Target, a HEPN domain-containing protein from Eubacteriales: MIKNNYLDIAKNDLAYLESVLASGNTFYNQLAVQCQQVAEKYLKGYLEACFLDEDVSDLLRKHNMKKIASRMNSWKPELSLDTVGLAYLTDFYYDARYPGDDFYTVTKEDFEKCQSIMYDTISKLNELPIN

Starting antibody Fv, with each chain numbered sequentially: VH: QITLKESGPTLVKPTQTLTLTCTVSGFSLTDFNINWIRQPPGKALEWLGVISWKDAALYNAAFMSRLTITKDNSKNQVVLTMNNMDPVDTATYYCARPLEANVTGAFAYWGQGTLVTVSS VL: DIQMTQSPSSLSASVGDRVTITCKASQDIDDDLAWYQQKPGKAPKLLIYDASTRATGVPDRFSGSGYGTDFTFTISSLQPEDIATYFCQQSESYPFTFGQGTKLEIK

The two are predicted to dock like this:
């Protein structure tokens, strides 16, 4: 059962993404959006779980992962989250989902970059203790 | 002492490819992002792109189709490559580093700049 | 892209005057704003970051304030060596963008 918090939802979204990839899916726009969503929910999950002494309510409303990660790095520098990579990934929230001037058709190479950024972020966050 | 230095100056003909090397000292490229910024004569600064300490690169969409930033950590070098140069690309080009490792903007350290002239 | 609009574009003032330059962002950038000084033929010098924090070694006559979209840079008592162009830069979102600059001259 998925609990109503960001980290449990993020883990479920990741499991879904991994299942879809194992089946050979190549819908790269949707796959890149999933990478973006997983990364954002993981960041917010760790904000909820590990940054209890900080006022995180404003960050939980943001979609700009560069801003979220920058604040987390300032509070815990050893995290060393890649704000440039997360900025790249942030754009897929809208640019791969909606028509418009910024619409972008995601290539395999682009998706592989999104995937790498997602896993790097998860790996760094998983080094934080959770009770 | 923290230093950055751009190669050049460079004269380039229209349609040619520009290659600039930023050589750094006093810090490791595995710890800091490096940004490229240019300034056309008498005009505002324009941010071109960044390469992260983790080798992720991000480019200004206005230049993305012809801009590549790479680096060699062991040589302390960051390389900007810009294809299909045009006279409007005439500018002073800078490499710059943020104040702190965990800062993305606020560029405290700049190279002296290198003039790139694009003309026939 | 976030546009940064500075005002005024040029300014003449006397030594000892209080100088104020404003910068307006086209969307909310929180406090992710820096101010730079640039003298002819030189690279920019960081003066203020996070809207109001002075960089190390910057004289206390330089200050900044603001949050959101409206920012102010102030020189409390203008000195002869302050002749330069001043500009703001946002770092909330990529691409980072700069104001067009304010050229400051001494009367």
């Amino acid at each position: 059962m998925i609990k109503n918090n960001y980290l449990d939802i993020a883990k479920n979204d990741l499991a879904y993404l991994e299942s879809v990839l194992a089946s050979g899916n190549t819908f790269y726009n949707q796959l890149a959006v999933q990478c973006q969503q997983v990364a954002e929910k993981y960041l917010k999950g760790y904000l909820e779980a590990c940054f209890l002494d900080e006022d995180v309510s404003d960050l939980l409303r943001k979609h700009n992962m560069k801003k979220i990660a920058s604040r987390m790095n300032s509070w815990k520098p050893e995290l060393s989250l890649d704000t440039v990579g997360l900025a790249y990934l942030t754009d897929f929230y809208y640019d791969a989902r909606y028509p418009g001037d910024d619409f972008y058709t995601v290539t395999k190479e682009d998706f592989e970059k999104c995937q790498s950024i997602m896993y790097d972020t998860i790996s760094k966050l998983n080094e934080l203790p959770i009770n | 002492q923290i230093t950055l230095k751009e190669s050049g100056p460079t004269l380039v003909k229209p349609t040619q490819t520009l290659t600039l090397t930023c050589t750094v000292s006093g810090f490791s490229l595995t710890d800091f992002n490096i940004n490229w910024i240019r300034q056309p004569p008498g005009k505002a600064l324009e941010w071109l792109g960044v390469i992260s300490w983790k080798d992720a690169a991000l480019y200004n969409a206005a230049f993305m189709s012809r801009l590549t930033i790479t680096k060699d950590n062991s040589k302390n070098q960051v390389v900007l490559t810009m294809n299909n140069m045009d006279p409007v690309d005439t500018a002073t080009y800078y490499c710059a580093r943020p104040l702190e490792a965990n800062v993305t903007g606020a560029f405290a350290y700049w190279g002296q700049g290198t003039l790139v002239t694009v003309s026939s | 892209d976030i546009q940064m609009t500075q005002s005024p574009s040029s300014l003449s003032a006397s030594v000892g005057d209080r100088v104020t330059i404003t910068c307006k962002a086209s969307q909310d950038i929180d406090d992710d704003l820096a101010w730079y000084q640039q003298k002819p033929g030189k690279a920019p010098k960081l003066l203020i970051y996070d809207a109001s924090t002075r960089a190390t070694g910057v004289p206390d006559r330089f200050s900044g304030s603001g949050y959101g979209t409206d920012f102010t840079f102030t020189i409390s008592s203008l000195q002869p060596e302050d002749i330069a162009t001043y500009f703001c830069q946002q770092s909330e979102s990529y691409p980072f963008t700069f104001g067009q600059g304010t050229k400051l001259e001494i009367k």

All structures and binding effects described here are predictions, and none is a measurement.

## Step 1: Light position 32

Problem: What happens when light D32N replaces an acid in CDR-L1 with its neutral amide?

Solution: Predicted binding is greatly reduced, and the starting design remains the current lead. Light Asp32 forms a salt bridge with target Lys67, whereas the variant cannot be placed reliably on the target. Asparagine is nearly the same size, so the missing charge is the likely cause.

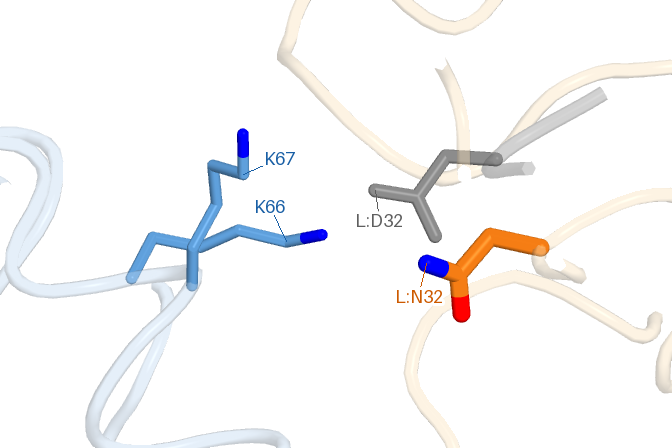
Light D32N, with the old side chain in gray, the new one in orange, and target Lys66 and Lys67 in blue. Only one of the repeated predictions is pictured each time, with dashes for its possible hydrogen bonds; the text goes by what most predictions agree on, which may be fewer bonds.

## Step 2: Heavy position 57

Problem: How does heavy A57I, a larger hydrophobic side chain in CDR-H2, fare?

Solution: Predicted binding is improved, and the edit is carried forward. Alanine only grazes target Val84 and Lys113, and isoleucine only grazes target Val84 and Tyr88. However, neighboring heavy Ala56 and Leu58 now both rest against Val84, suggesting that the benefit comes from how the loop settles.

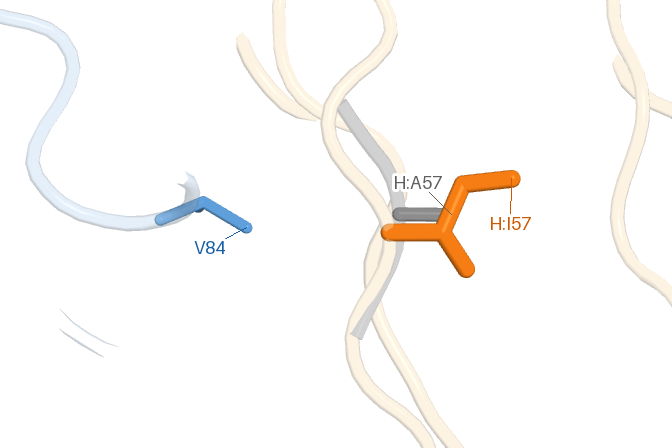
Heavy A57I beside target Val84.

## Step 3: Heavy position 105

Problem: Heavy G105D puts an acid in CDR-H3. What follows?

Solution: The variant is far superior by the score and becomes the current lead. Glycine has no steady target contact, but aspartate forms a salt bridge with Lys66 on a target helix. Heavy Asn102 also gains hydrogen bonds to target Asn73 and Thr83, while some packing on those residues and a backbone hydrogen bond between light Glu92 and Lys66 disappear. The new charge pairing and hydrogen bonds probably outweigh these losses.

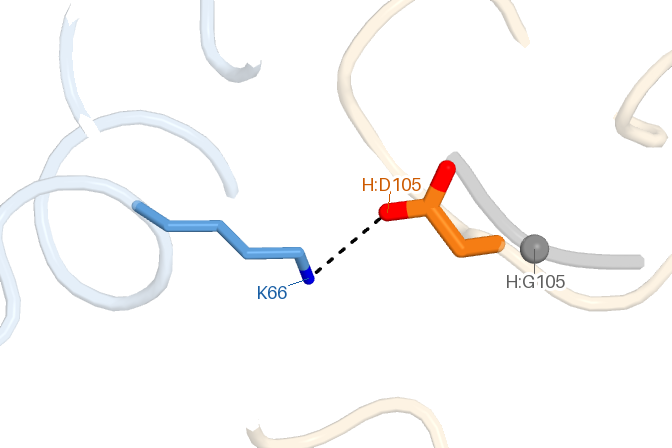
Heavy G105D with target Lys66.

## Step 4: Light position 92

Problem: What does neutralizing a CDR-L3 acid with light E92Q do?

Solution: Predicted binding is essentially unchanged, so the current lead stays. Both residues hydrogen-bond to target Asn64 through the backbone, which requires no particular side chain. Glutamine adds another hydrogen bond to Asn64 without evident benefit.

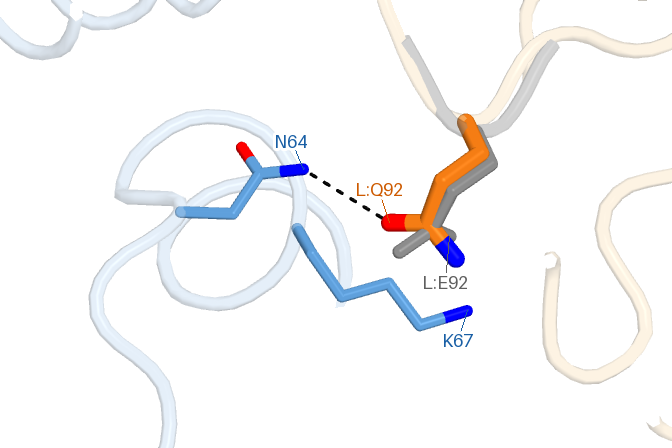
Light E92Q near target Asn64 and Lys67.

## Step 5: Heavy position 52

Problem: Heavy S52L trades a small polar residue in CDR-H2 for a larger hydrophobic one. What is the effect?

Solution: Predicted binding is sharply reduced, and the edit is dropped. Serine hydrogen-bonds to target Asp82 and sits against target Val84. The variant yields no trustworthy model of the complex, but leucine cannot make that hydrogen bond and may be too bulky.

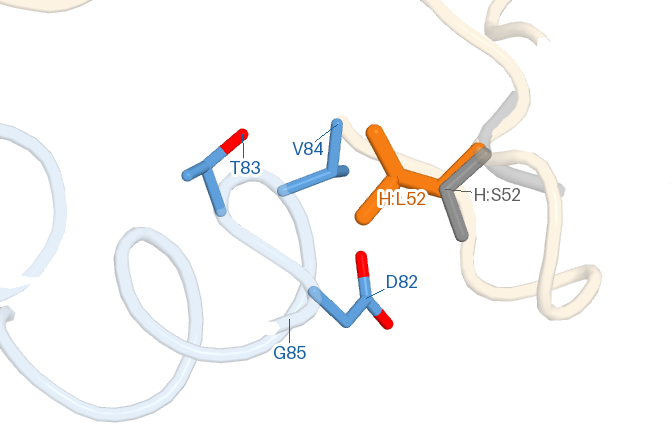
Heavy S52L laid onto the earlier design's pose, with target Asp82, Thr83, Val84 and Gly85.

## Step 6: Light position 91

Problem: How does the design respond to a positive charge in CDR-L3, light S91K?

Solution: The two designs are about level by the score, and serine stays. The backbone hydrogen bond to target Lys66 survives, which may explain the tolerance. Among the shifts elsewhere, target Lys67 gives up a salt bridge with light Asp31 for one with light Glu92.

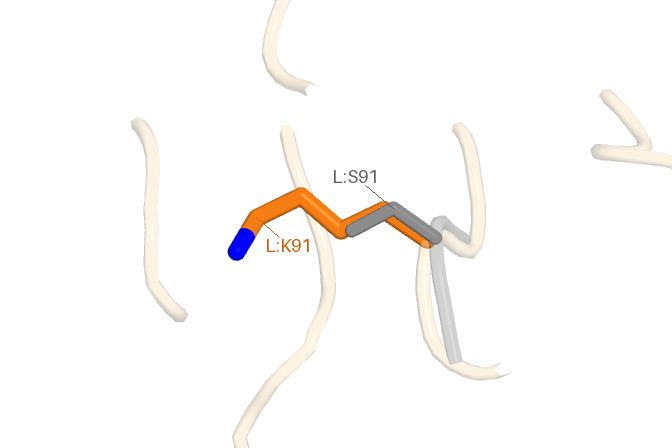
Light S91K, with no target residue close enough to be drawn.

## Step 7: Heavy position 58

Problem: What comes of shortening a CDR-H2 side chain with heavy L58A?

Solution: The variant is inferior by the score and is set aside. Leucine lies against target Val84 and Tyr88, while alanine scarcely reaches Val84. This hydrophobic patch on a target helix appears to need a larger side chain to cover it.

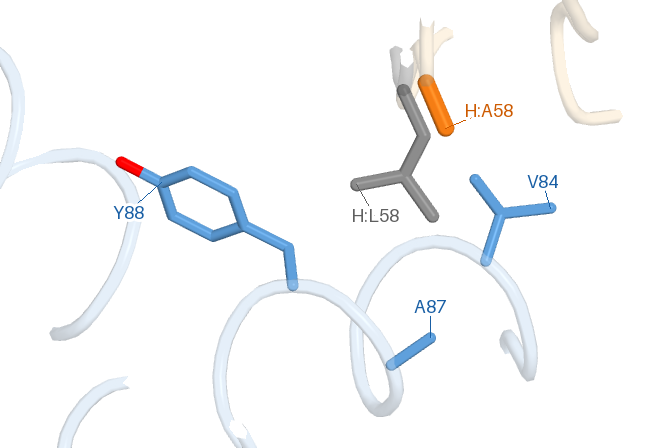
Heavy L58A with target Val84, Ala87 and Tyr88.

## Step 8: Light position 30

Problem: Light D30I exchanges a CDR-L1 acid for a branched hydrophobic residue. How does it compare?

Solution: Predicted binding is reduced, so aspartate is retained. It forms salt bridges with target Lys62 and Lys67. Isoleucine still touches both lysines but cannot balance their charge, and packing alone seems a poor substitute.

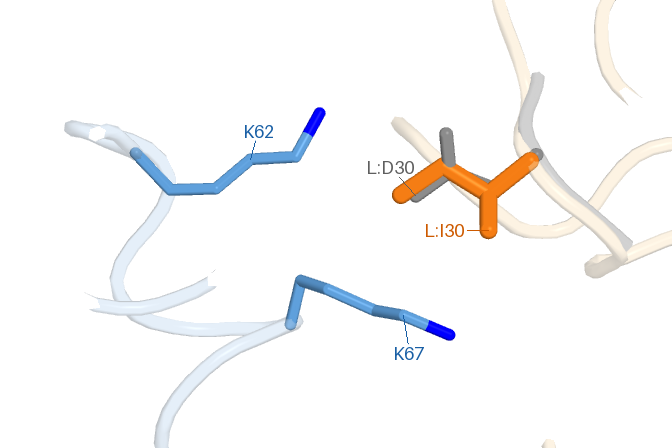
Light D30I beside target Lys62 and Lys67.

## Step 9: Heavy 102 and light 91

Problem: What results from heavy N102G/light S91Y, which removes a side chain in CDR-H3 and adds a ring in CDR-L3?

Solution: Predicted binding is about the same, and neither edit is kept. Heavy Gly102 loses the asparagine's hydrogen bonds and packing with target Thr83 but preserves the backbone hydrogen bond to target Asn73. Light Tyr91 likewise preserves the one to target Lys66. These backbone contacts may be what matters, although the edits could also offset each other.

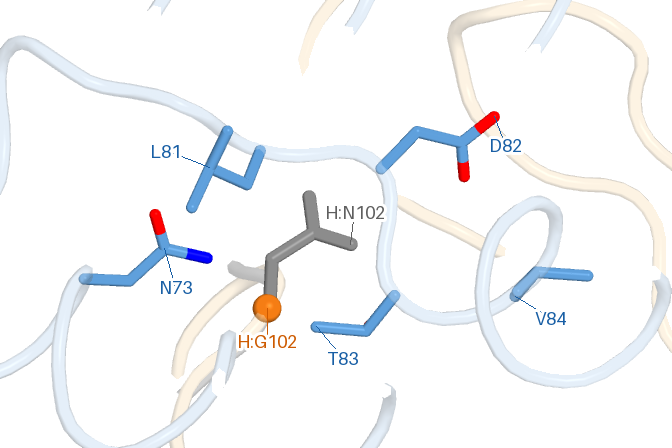
Heavy N102G among target Asn73, Leu81, Asp82, Thr83 and Val84.

## Step 10: Light position 92

Problem: What if light E92A trims this CDR-L3 side chain to a methyl group?

Solution: The variant roughly ties with the current lead, which stays. Alanine maintains the backbone hydrogen bond to target Asn64, as glutamine does, suggesting that the side chain contributes little.

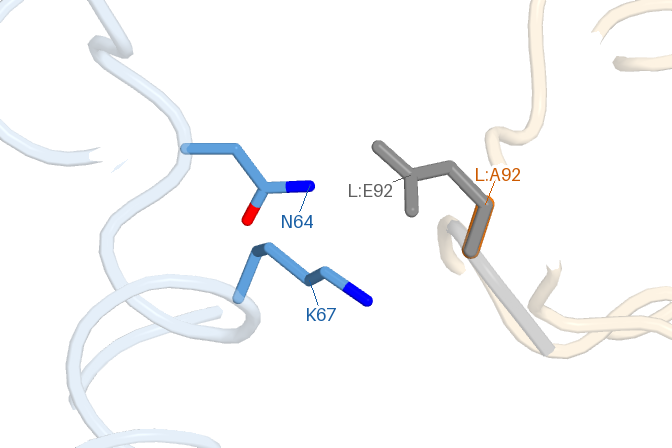
Light E92A with target Asn64 and Lys67.

## Step 11: Heavy 53 and light 94

Problem: Heavy W53H/light Y94F alters aromatic residues in CDR-H2 and CDR-L3. How does the pair fare?

Solution: Predicted binding is improved, and both edits join the current lead. Heavy Trp53 leans on target Ser80 and Lys124, whereas histidine hydrogen-bonds to the side chain and backbone of Ser80 and rests against target Asp82. Light Phe94 keeps the tyrosine's packing with target Lys66 and Ala87. Nearby, light Glu92 replaces light Asp31 as a partner of target Lys67 and loses its bond to target Asn64. A small polar ring plausibly suits the target's Ser80 loop, but neither edit can be credited alone.

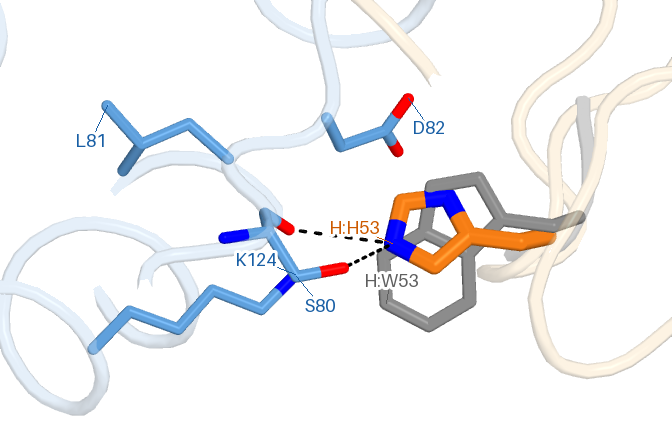
Heavy W53H with target Ser80, Leu81, Asp82 and Lys124.

## Step 12: Light position 96

Problem: What happens when light F96M swaps a CDR-L3 ring for a flexible chain?

Solution: Predicted binding is effectively unchanged, and phenylalanine stays. Its ring presses against target Lys66, which methionine only brushes. Light Phe94 gains contact with target Val84, perhaps compensating.

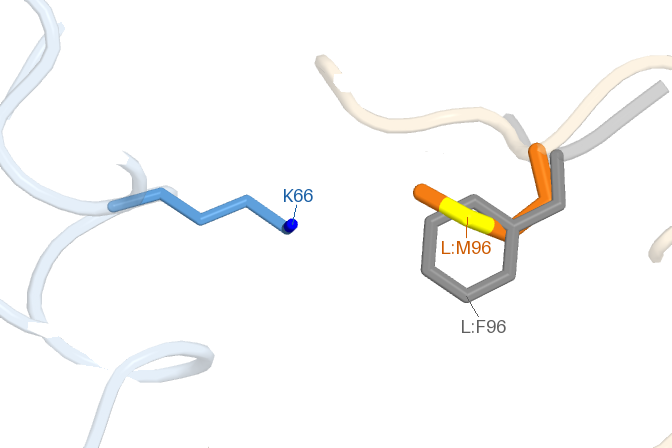
Light F96M near target Lys66.

## Step 13: Heavy position 105

Problem: Heavy D105E lengthens the CDR-H3 acid by one carbon. What is the result?

Solution: By the score there is little difference, so aspartate remains. Glutamate loses the salt bridge and only skims target Lys66 and Thr83, while light Glu92 regains a backbone hydrogen bond to Lys66. A negative charge near this lysine may matter more than an exact pairing geometry.

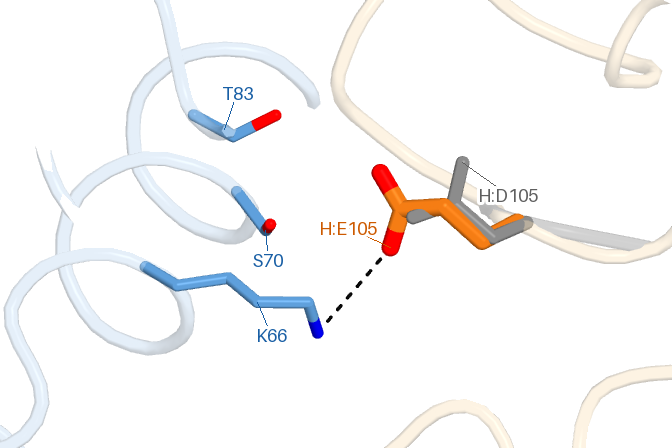
Heavy D105E with target Lys66, Ser70 and Thr83.

## Step 14: Light position 92

Problem: How does light E92A behave now that the current lead carries heavy His53 and light Phe94?

Solution: Predicted binding is again about unchanged, and the edit is not adopted. This time it removes a salt bridge and packing with target Lys67, leaving alanine in faint contact with target Asn64 and Lys66. Light Asp31 picks up a salt bridge with Lys67, so the two acids appear able to stand in for each other.

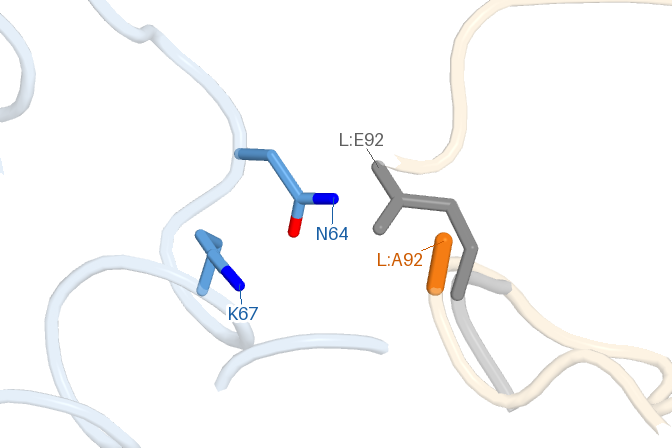
Light E92A beside target Asn64 and Lys67.

## Step 15: Heavy positions 52 and 103

Problem: What do longer side chains in CDR-H2 and CDR-H3, heavy S52M/V103Q, bring?

Solution: The variant is far inferior by the score, and both edits are discarded. In the current lead, heavy Ser52 engages target Asp82 and Val84, and heavy Val103 nestles against target Asn73 and Ser74. The variant has no dependable modelled placement. The earlier leucine result casts suspicion on methionine, but glutamine may contribute too.

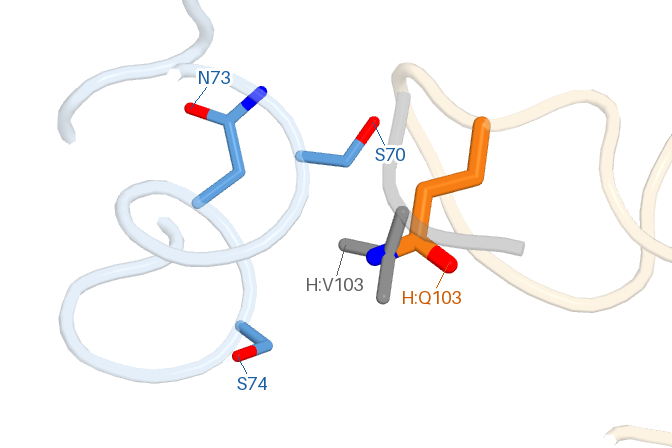
Heavy V103Q laid onto the earlier design's pose, with target Ser70, Asn73 and Ser74.

## Step 16: Heavy position 52

Problem: How does a polar amide fare at this CDR-H2 position, with heavy S52N?

Solution: Predicted binding is greatly reduced, so serine stays. Asparagine retains both the hydrogen bond to target Asp82 and the contact with target Val84. Its neighbors suffer, however: heavy His53 loses its hydrogen bonds to target Ser80, and heavy Lys54 no longer rests on Asp82. New salt bridges from light Asp31 to target Lys67 and Arg71 do not rescue it. Every replacement tried here is larger than serine, which points to limited room.

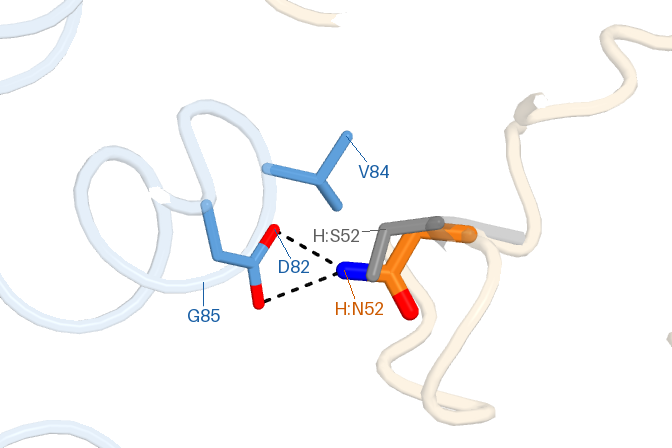
Heavy S52N with target Asp82, Val84 and Gly85.

## Step 17: Heavy 54 and light 32

Problem: Heavy K54N/light D32E removes a CDR-H2 charge and lengthens a CDR-L1 acid. What is the net effect?

Solution: Predicted binding is roughly unchanged, and neither edit is carried forward. Heavy Asn54 still touches target Asp82 and replaces the salt bridge to target Asp120 with a hydrogen bond. It also removes a positive charge near target Lys124, possibly an even trade. Light Glu32 keeps the salt bridge with target Lys67, consistent with charge being the main requirement there.

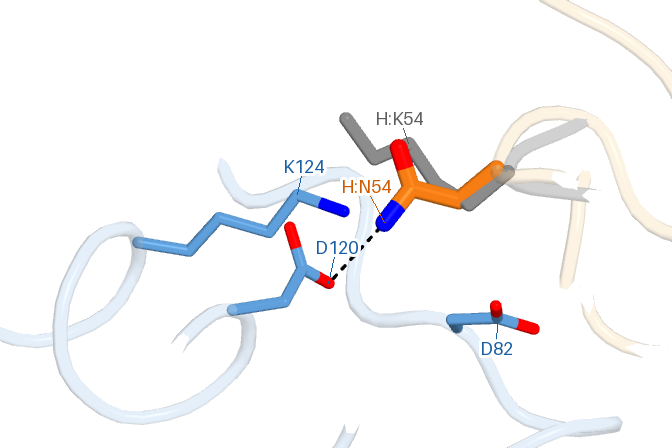
Heavy K54N with target Asp82, Asp120 and Lys124.

## What the predictions favor

The best design of the series carries heavy W53H/A57I/G105D and light Y94F. It is far superior to the start by the score, and its interface is modelled with confidence.

Its sequence: VH: QITLKESGPTLVKPTQTLTLTCTVSGFSLTDFNINWIRQPPGKALEWLGVISHKDAILYNAAFMSRLTITKDNSKNQVVLTMNNMDPVDTATYYCARPLEANVTDAFAYWGQGTLVTVSS VL: DIQMTQSPSSLSASVGDRVTITCKASQDIDDDLAWYQQKPGKAPKLLIYDASTRATGVPDRFSGSGYGTDFTFTISSLQPEDIATYFCQQSESFPFTFGQGTKLEIK

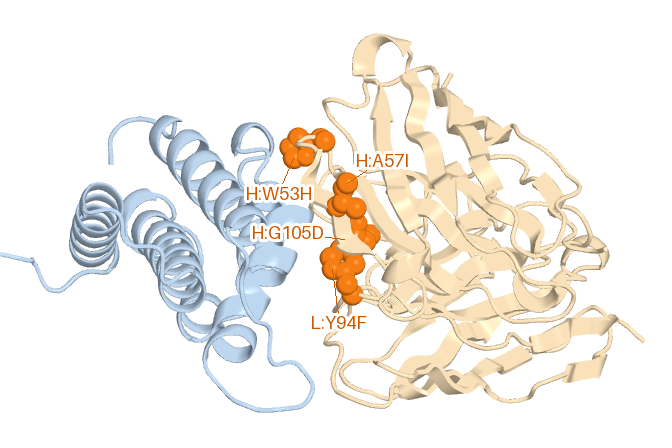
The whole final complex, with the target in pale blue, the binder in pale orange, and side chains that differ from the start as orange spheres.

The predictions favor acids facing target Lys62, Lys66 and Lys67, supplied by light positions 30 and 32 and heavy position 105. Aspartate serves at all three, and glutamate appears acceptable at the latter two.

Around target Val84, Ala87 and Tyr88, they favor hydrophobic side chains: heavy Leu58, supported by heavy Ile57, and an aromatic ring at light 94. Along the target loop bearing Ser80 and Asp82, they favor a small hydrogen-bonding serine at heavy 52. Histidine at heavy 53 also appears suitable, though it is tested only together with light Phe94.

Light positions 91, 92 and 96 tolerate the replacements tried. The changes to avoid, for predicted binding, are enlarging heavy Ser52, cutting back heavy Leu58 and removing the negative charge from light Asp30 or Asp32.